A nanobody against a VOC domain-containing protein

The surface this nanobody covers on its target, a VOC domain-containing protein, combines short helical stretches, neighboring strands and the loops around them. It offers small hydrophobic patches, polar side chains and exposed backbone. Every structure here is computed, and every binding outcome is a prediction drawn from a modeled interface, not a measurement.

Target sequence: MEQSIQAWLNVKSSRKALEFYKQAFSAIETYCLDMGDDGVVAKLSVVGAEFWIGEESPDHKNFSPESLGGATTRMVLITDSPEKLFDRALKAGASQIFPVSTAHGWKLGRVVDPFGHHWEIGHPVEN

Starting nanobody sequence: EVQLVESGGGVVQPGGSLRLSCVASRIDYKLDLMAWYRQTPGNQRDWLATINNIDWENYADSVKGRFTVSRDNAKNTVYLQMNSLRPEDTALYYCRDLAEQYWGQGTLVTVSS

A model of the two together, with the target as the first chain:
């Protein structure tokens, strides 16, 4: 058996979030459970890297960035093609925080998605 | 530095309407992901509505159908139209830029007879 860690992103609109991540990051839906009025629970794969999405559950202290007024974490999406993926995220509805640039040993940019989760998109640079 | 300034609050009778405004201090400021919140004394801020840069709107169940969020980028402003106001809507109202991390001072709405 192989150990892993996978993020679970809480959102206000999980059906819209599913559509966004498929469009923005070419995410493949590898699991989806339709919860009716409670949205969806889905697992997504971006070139083999997996994460979960679901409707927030405040009763269990699973809050979305919208409910909190901000996020407590950010996702780092490591890719060889950061400009392409960054631009695609913007076209799908993300907002630019800063453009892809090289600094401090990284080539990356940052967006916030329509649900308030932040994504840094890039890769470390070789010395 | 950017300030978000809420305005449009006031005293209104039950059943009345108000339109709140949230204005950014810089003309080139992006209002791409904006949200409205309200707070009563001793309580946490409650999320009310969000509008993003592709005009997706989302609303809390408590205000759905009564409140409408909108944006006018030419005026650097986000609005919250509040209709059918109730005494429980009495609160301090804030806008927030979810891409940045600042809260404004808020604008007070009082709904009373």
């Amino acid at each position: 058996m192989e150990q892993s860690i996978q993020a679970w992103l809480n959102v206000k609109s999980s059906r819209k979030a599913l559509e966004f991540y498929k469009q923005a990051f070419s995410a493949i839906e590898t699991y989806c459970l339709d919860m009716g009025d409670d949205g969806v629970v889905a697992k997504l794969s971006v070139v083999g890297a997996e994460f979960w999405i679901g409707e927030e559950s405040p009763d269990h202290k699973n809050f979305s960035p919208e409910s909190l007024g901000g996020a407590t974490t950010r996702m780092v999406l490591i890719t060889d093609s950061p400009e392409k993926l960054f631009d695609r995220a913007l076209k799908a509805g993300a907002s630019q925080i800063f453009p892809v640039s090289t600094a401090h040993g990284w080539k990356l940019g940052r967006v916030v998605d329509p649900f308030g989760h932040h994504w840094e998109i890039g890769h470390p640079v070789e010395n | 530095e950017v300030q978000l300034v809420e305005s449009g609050g006031g005293v209104v009778q039950p059943g009345g309407s108000l339109r709140l405004s949230c204005v950014a201090s810089r003309i080139d400021y992006k209002l791409d992901l904006m949200a409205w919140y309200r707070q009563t004394p001793g309580n946490q801020r409650d999320w009310l509505a969000t509008i993003n840069n592709i005009d997706w709107e989302n609303y809390a169940d408590s205000v759905k159908g009564r409140f409408t969020v909108s944006r006018d980028n030419a005026k650097n402003t986000v609005y919250l139209q509040m209709n059918s106001l109730r005494p429980e809507d009495t609160a301090l109202y804030y806008c927030r830029d979810l891409a940045e991390q600042y809260w404004g001072q808020g604008t007070l709405v009082t709904v009373s007879s």

Numbering is sequential along each chain and follows no antibody scheme. At the start, the binder's framework residues Tyr37 and Trp47, with Thr50 in CDR2, gather around the target's Glu66. CDR1 meets the target's Ser95, Val112 and Pro114, CDR2 reaches from Gly93 to Phe115 and Lys16, and CDR3 rests on Gly69. Each variant is built from, and compared with, the best design so far, called the parent sequence.

Swapped into the parent sequence, methionine in place of Leu33 (CDR1) and lysine in place of Asn53 (CDR2) are predicted to boost binding. Met33 keeps leucine's contacts with the target's Val112 and Pro114 and adds Phe115, plausibly because its flexible chain reaches farther. Lys53 retains the hydrogen bond to the target's Ala94 backbone and also lies against Ser95. Elsewhere, the binder's Tyr37 and Leu98 gain hydrogen bonds to Gly69 and His118, respectively. Both mutations are carried forward, though neither can be credited alone.

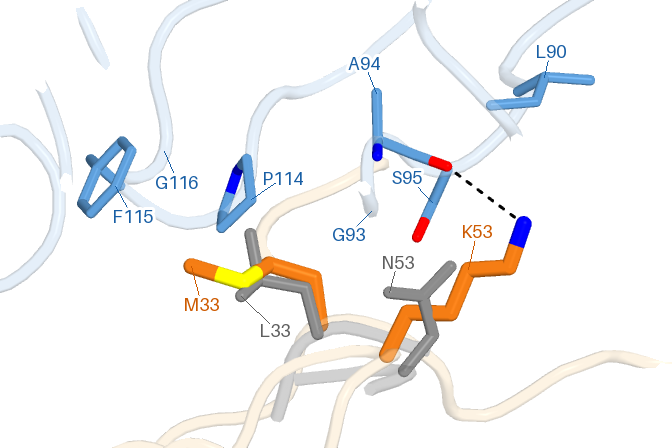
Methionine at 33 and lysine at 53 near the target's Ala94, Ser95, Pro114 and Phe115, with old side chains gray, new ones orange and target residues blue. In every panel, a dashed line is a polar contact in that particular model; the discussion ignores those that don't recur across predictions.

With glutamine in place of Asp32, leucine in place of Trp56 and threonine in place of Gln101, the binder is predicted to bind more weakly. In the parent, Asp32 rests on the target's Ser95, Trp56 in CDR2 covers Lys16, Pro114 and Phe115, and Gln101 in CDR3 only grazes Gly69 and Gly70. The variant has no reliable pose. Losing the broad tryptophan ring is a plausible cause, but the other mutations may contribute.

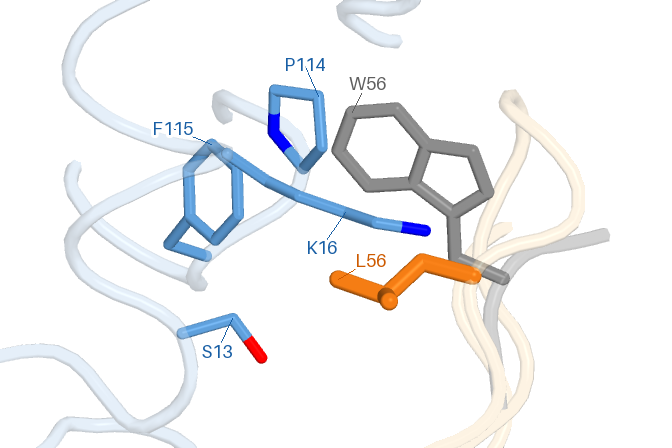
Leucine in place of Trp56, beside the target's Ser13, Lys16, Pro114 and Phe115.

Proline in place of Ala99, in CDR3, is expected to weaken binding greatly. Alanine only brushes the target's Ile97, Val112 and His118, so lost contacts hardly explain why no dependable complex emerges. Proline restricts the backbone and removes an amide hydrogen, which this version of the loop may tolerate poorly.

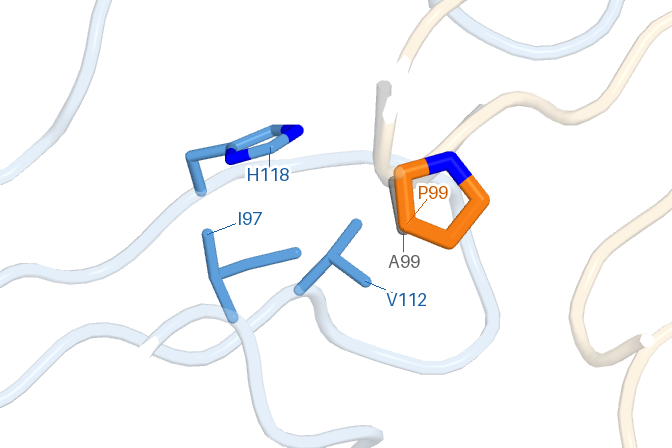
Proline in place of Ala99, near the target's Ile97, Val112 and His118.

With glycine in place of Arg96, also in CDR3, predicted binding is preserved. Arginine lies on the target's Gly69 and hydrogen-bonds to its backbone, whereas glycine makes no lasting contact. The binder's Leu98 loses its bond to His118, but Trp103 settles against Gly69, perhaps compensating. The arginine appears dispensable, though without a gain the parent stays.

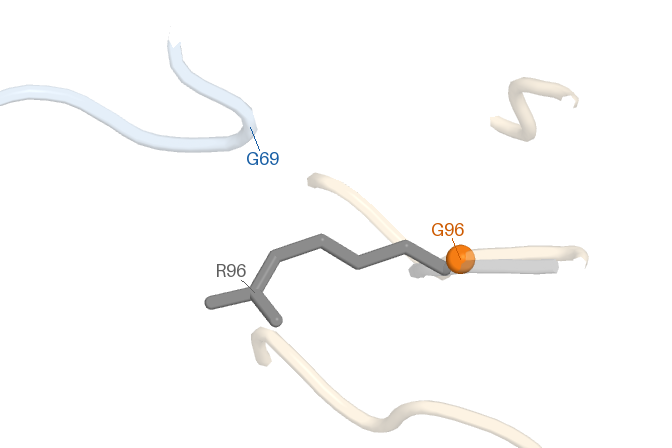
Glycine in place of Arg96, next to the target's Gly69.

For the binder carrying proline in place of Asp32, the modeled association is strongly disfavored relative to the parent. Aspartate sits against the target's Ser95, a natural partner for a small polar group, and the variant finds no convincing pose. Proline may both remove that pairing and distort CDR1 just before Met33.

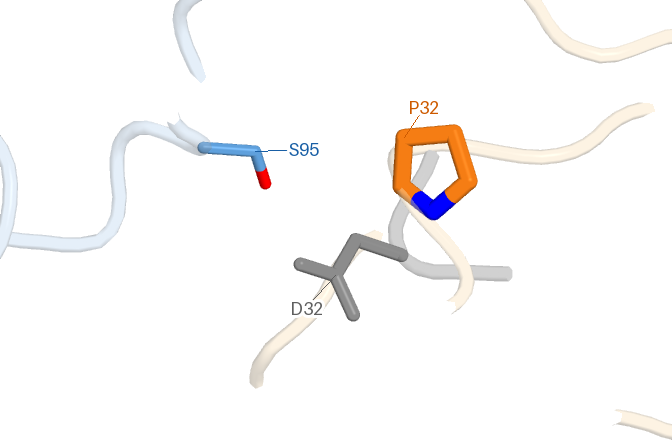
Proline in place of Asp32, laid onto the parent's pose beside the target's Ser95.

The variant with proline in place of Met33 and threonine in place of Ala99 shows sharply reduced predicted binding, and its placement is uncertain. Proline probably cannot span the target's Val112, Pro114 and Phe115 as methionine does, while threonine puts a branched, polar group where alanine skims a largely nonpolar patch. Either could be responsible.

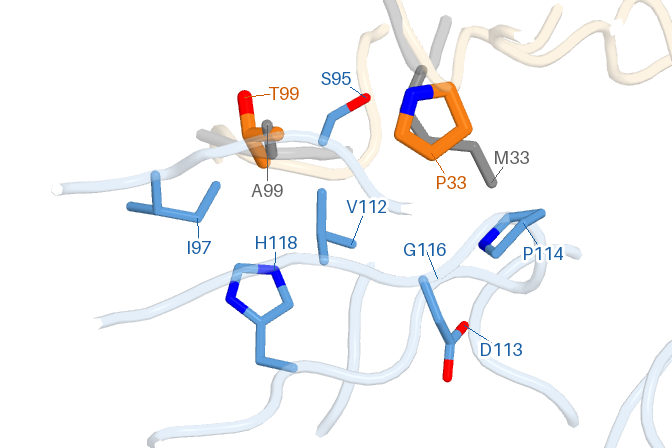
Proline at 33 and threonine at 99, near the target's Ile97, Val112, Pro114 and His118.

Introduced into the parent sequence, leucine in place of Ile54 is predicted to strengthen binding. This CDR2 position rests on the target's Gly93 both before and after, so the contacts do not explain the gain. Glycine leaves its backbone exposed, and leucine, which branches farther from its own main chain, may fit that surface more comfortably. Leu54 joins the parent sequence.

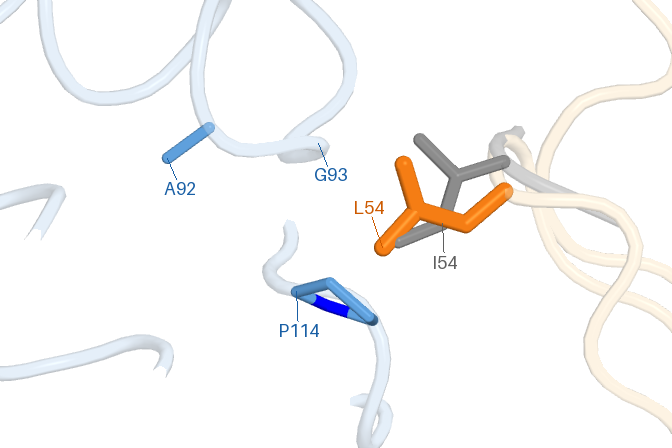
Leucine in place of Ile54, near the target's Ala92, Gly93 and Pro114.

After phenylalanine replaces Leu54, isoleucine replaces Trp56 and leucine replaces Arg96, the binder is predicted to bind far more weakly. No trustworthy pose remains. The mutations add bulk over the target's Gly93, take the ring away from Lys16, Pro114 and Phe115, and remove a hydrogen bond to Gly69. Since glycine is tolerated at 96, the CDR2 changes are the likelier culprits, although leucine at 96 may bring its own problems.

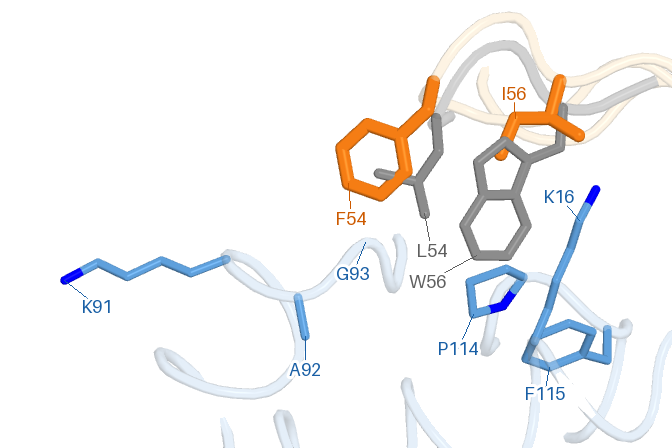
Phenylalanine at 54 and isoleucine at 56, near the target's Lys16, Gly93, Pro114 and Phe115.

Proline in place of Ala99 together with tyrosine in place of Glu100 is expected to weaken binding severely. In the parent, Ala99 makes only glancing contact and its CDR3 neighbor Glu100 has no steady partner on the target. As with proline alone, the complex cannot be modeled with confidence, so tyrosine does not appear to offset the proline here.

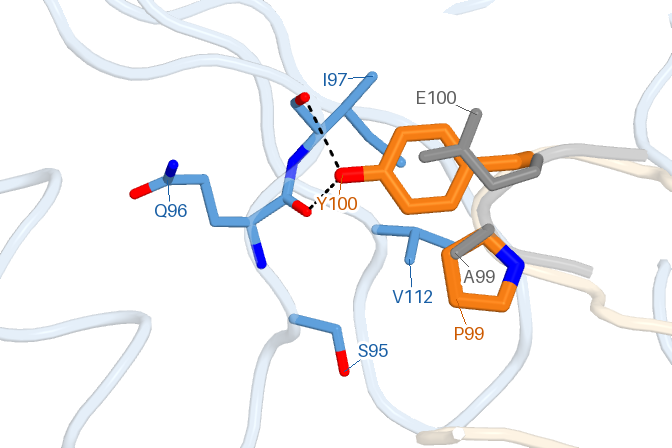
Proline at 99 and tyrosine at 100, near the target's Ser95, Gln96, Ile97 and Val112.

With arginine in place of Lys30, proline in place of Ala99 and tyrosine in place of Glu100, predicted binding is maintained. Pro99 now sits on the target's Val112 and Tyr100 on Ile97, both sensible hydrophobic pairings. Other contacts trade off: the binder's Met33 gains Gly116, for example, while Leu98 loses its bond to His118. Position 30, in CDR1, has no steady target contact with either side chain, so the contacts do not explain why arginine makes the pair tolerable. The parent is retained.

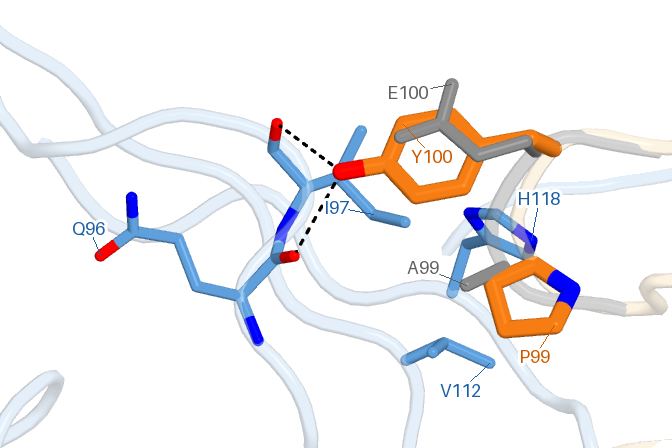
Proline at 99 and tyrosine at 100, beside the target's Gln96, Ile97, Val112 and His118.

For the binder carrying tryptophan in place of Asp32 and tyrosine in place of Thr50, the predicted association is much less favorable than the parent's. In the current parent, Asp32 hydrogen-bonds to the target's Ser95 and Thr50 to Glu66. Large aromatic rings could break these close pairings and crowd the interface, though with no reliable pose their effects cannot be separated.

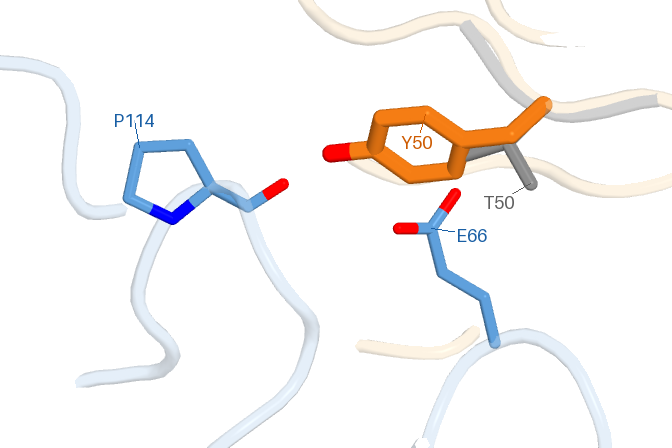
Tyrosine in place of Thr50, laid onto the parent's pose near the target's Glu66 and Pro114.

The variant with only tyrosine in place of Glu100 shows essentially unchanged predicted binding. Where glutamate has no lasting contact, tyrosine just skims the target's Gln96 and Ile97. The ring seems to be accommodated but too loosely placed to help, and it is not kept.

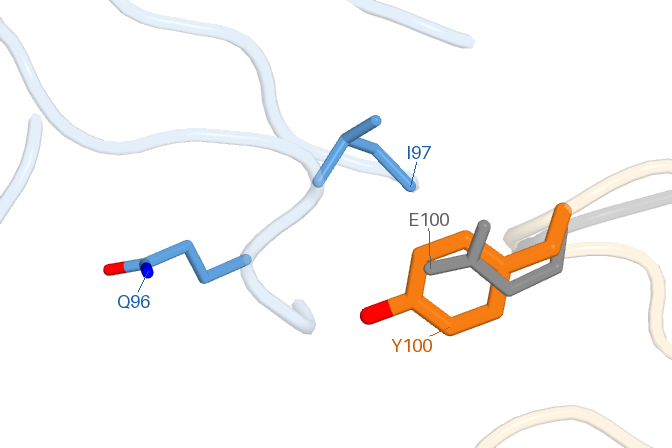
Tyrosine in place of Glu100, near the target's Gln96 and Ile97.

Swapped into the parent sequence, valine in place of Met34 is not predicted to alter binding. Neither side chain at this CDR1 position engages the target steadily. The binder's Met33 picks up Gly116 and Ala99 settles on Ile97, but these small shifts bring no evident benefit, and Met34 stays.

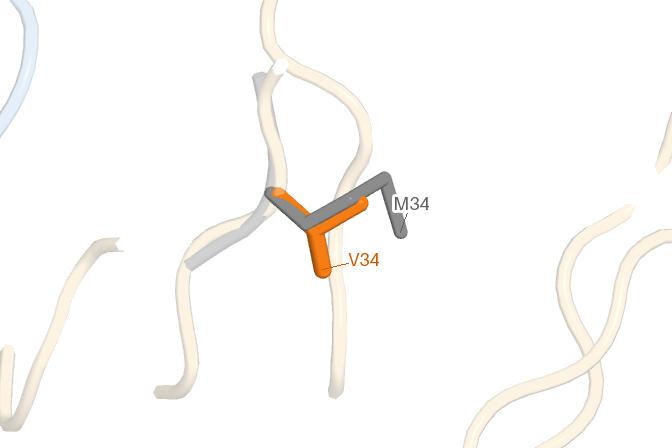
Valine in place of Met34, with no target residue close enough to be drawn.

With serine in place of Asp32, valine in place of Met33 and serine in place of Trp56, the binder is predicted to bind much more weakly. In the parent, Asp32 bonds to the target's Ser95, Met33 touches Glu66, and both Met33 and Trp56 cover Pro114 and Phe115. All the replacements are smaller, and no credible pose results. Uncovering that hydrophobic patch from two sides is a reasonable explanation.

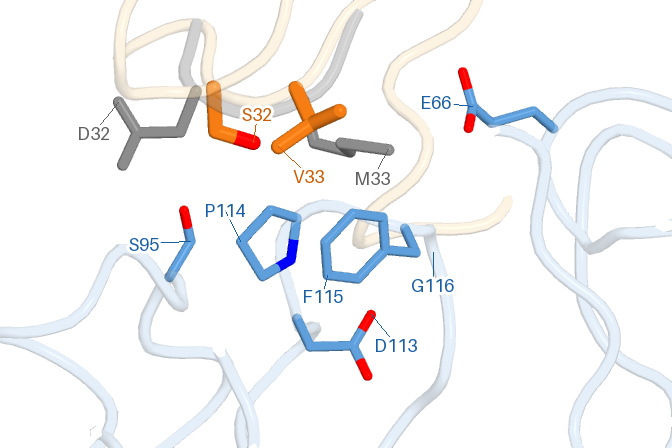
Serine at 32 and valine at 33, laid onto the parent's pose near the target's Glu66, Ser95, Pro114 and Phe115.

Tyrosine in place of Lys53, tyrosine in place of Arg96 and isoleucine in place of Ala99 are together expected to weaken binding greatly. The parent's Lys53 hydrogen-bonds to the backbone of the target's Leu90 and Ala94, an arrangement that suits an amine on a flexible chain and that a rigid ring may not reproduce. The other mutations put a ring beside Gly69 and added bulk near Val112. The pose is uncertain, and no single mutation can be blamed.

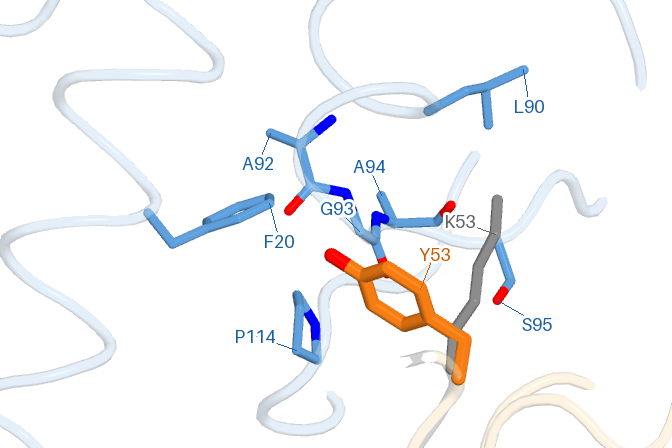
Tyrosine in place of Lys53, laid onto the parent's pose near the target's Leu90, Gly93, Ala94 and Ser95.

With proline in place of Asn52, in CDR2, predicted binding is greatly diminished. Asparagine rests on the target's Pro114 and hydrogen-bonds to its backbone, while the variant has no dependable pose. Proline cannot donate that bond and may also bend the loop that presents Lys53, Leu54 and Trp56.

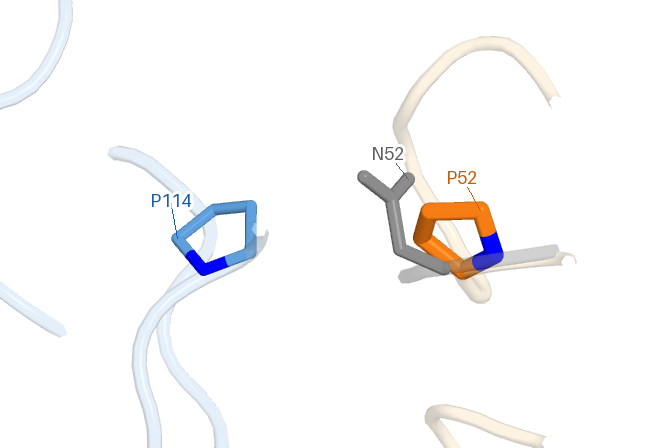
Proline in place of Asn52, laid onto the parent's pose beside the target's Pro114.

For the binder carrying alanine in place of Arg96, proline in place of Ala99 and tyrosine in place of Glu100, the predicted association is strongly favored over the parent's. Pro99 lies on the target's Ser95 and Val112, and Tyr100 rests on Ile97 while hydrogen-bonding to the Gln96 backbone. Ala96 has no steady contact, and the binder's Tyr37 also loses its bond to Gly69, but Gln101 now bonds to that backbone. The same proline and tyrosine fare very poorly without the alanine, so removing the long arginine may let CDR3 settle against the strand. Alanine is never tested alone, and the gain belongs to the combination. All three mutations are kept.

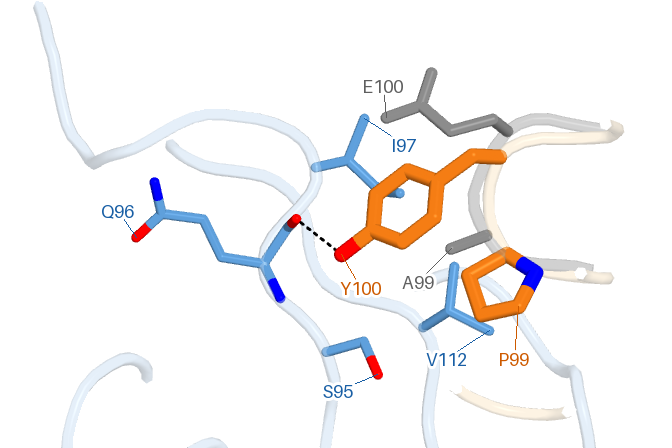
Proline at 99 and tyrosine at 100, beside the target's Ser95, Gln96, Ile97 and Val112.

This variant is the best overall, with a confidently modeled interface and far better predicted binding than the starting design. It carries Met33, Lys53, Leu54, Ala96, Pro99 and Tyr100.

Final nanobody sequence: EVQLVESGGGVVQPGGSLRLSCVASRIDYKLDMMAWYRQTPGNQRDWLATINKLDWENYADSVKGRFTVSRDNAKNTVYLQMNSLRPEDTALYYCADLPYQYWGQGTLVTVSS

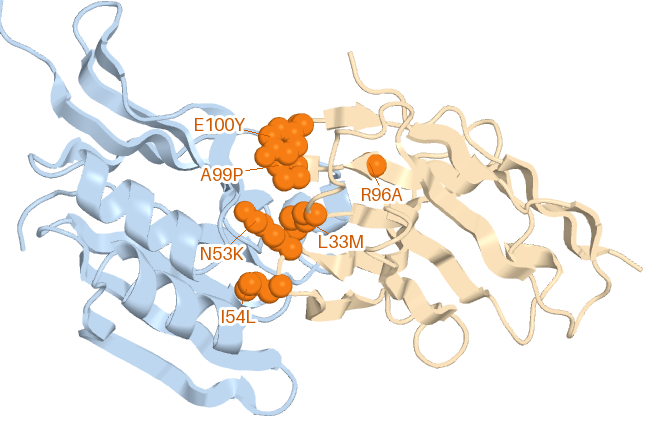
The whole final complex, with the target pale blue, the binder pale orange and side chains that differ from the start as orange spheres.

The predictions favor a binder that covers the target's Pro114 and Phe115 with flexible, nonpolar Met33 and broad, aromatic Trp56, and that places leucine at 54 over Gly93. Around these, they favor keeping polar partners: Asp32 for the target's Ser95, Asn52 and Lys53 for the backbone of Pro114 and Ala94, and Thr50 for Glu66. The binder's Tyr37, Trp47 and Asn58 also surround Glu66 or the nearby Lys12 and Ser13, though they are never varied. In CDR3, the best predictions pair a small residue at 96 with proline at 99 and tyrosine at 100, reaching the target's Val112 and Ile97 while Gln101 holds the Gly69 backbone.

They argue against proline at binder positions 32 or 52, and against proline at 99 without supporting changes. Less firmly, because these mutations only appear in groups, they disfavor shrinking 33 or 56 and placing aromatic rings at 32, 50, 53 or 54.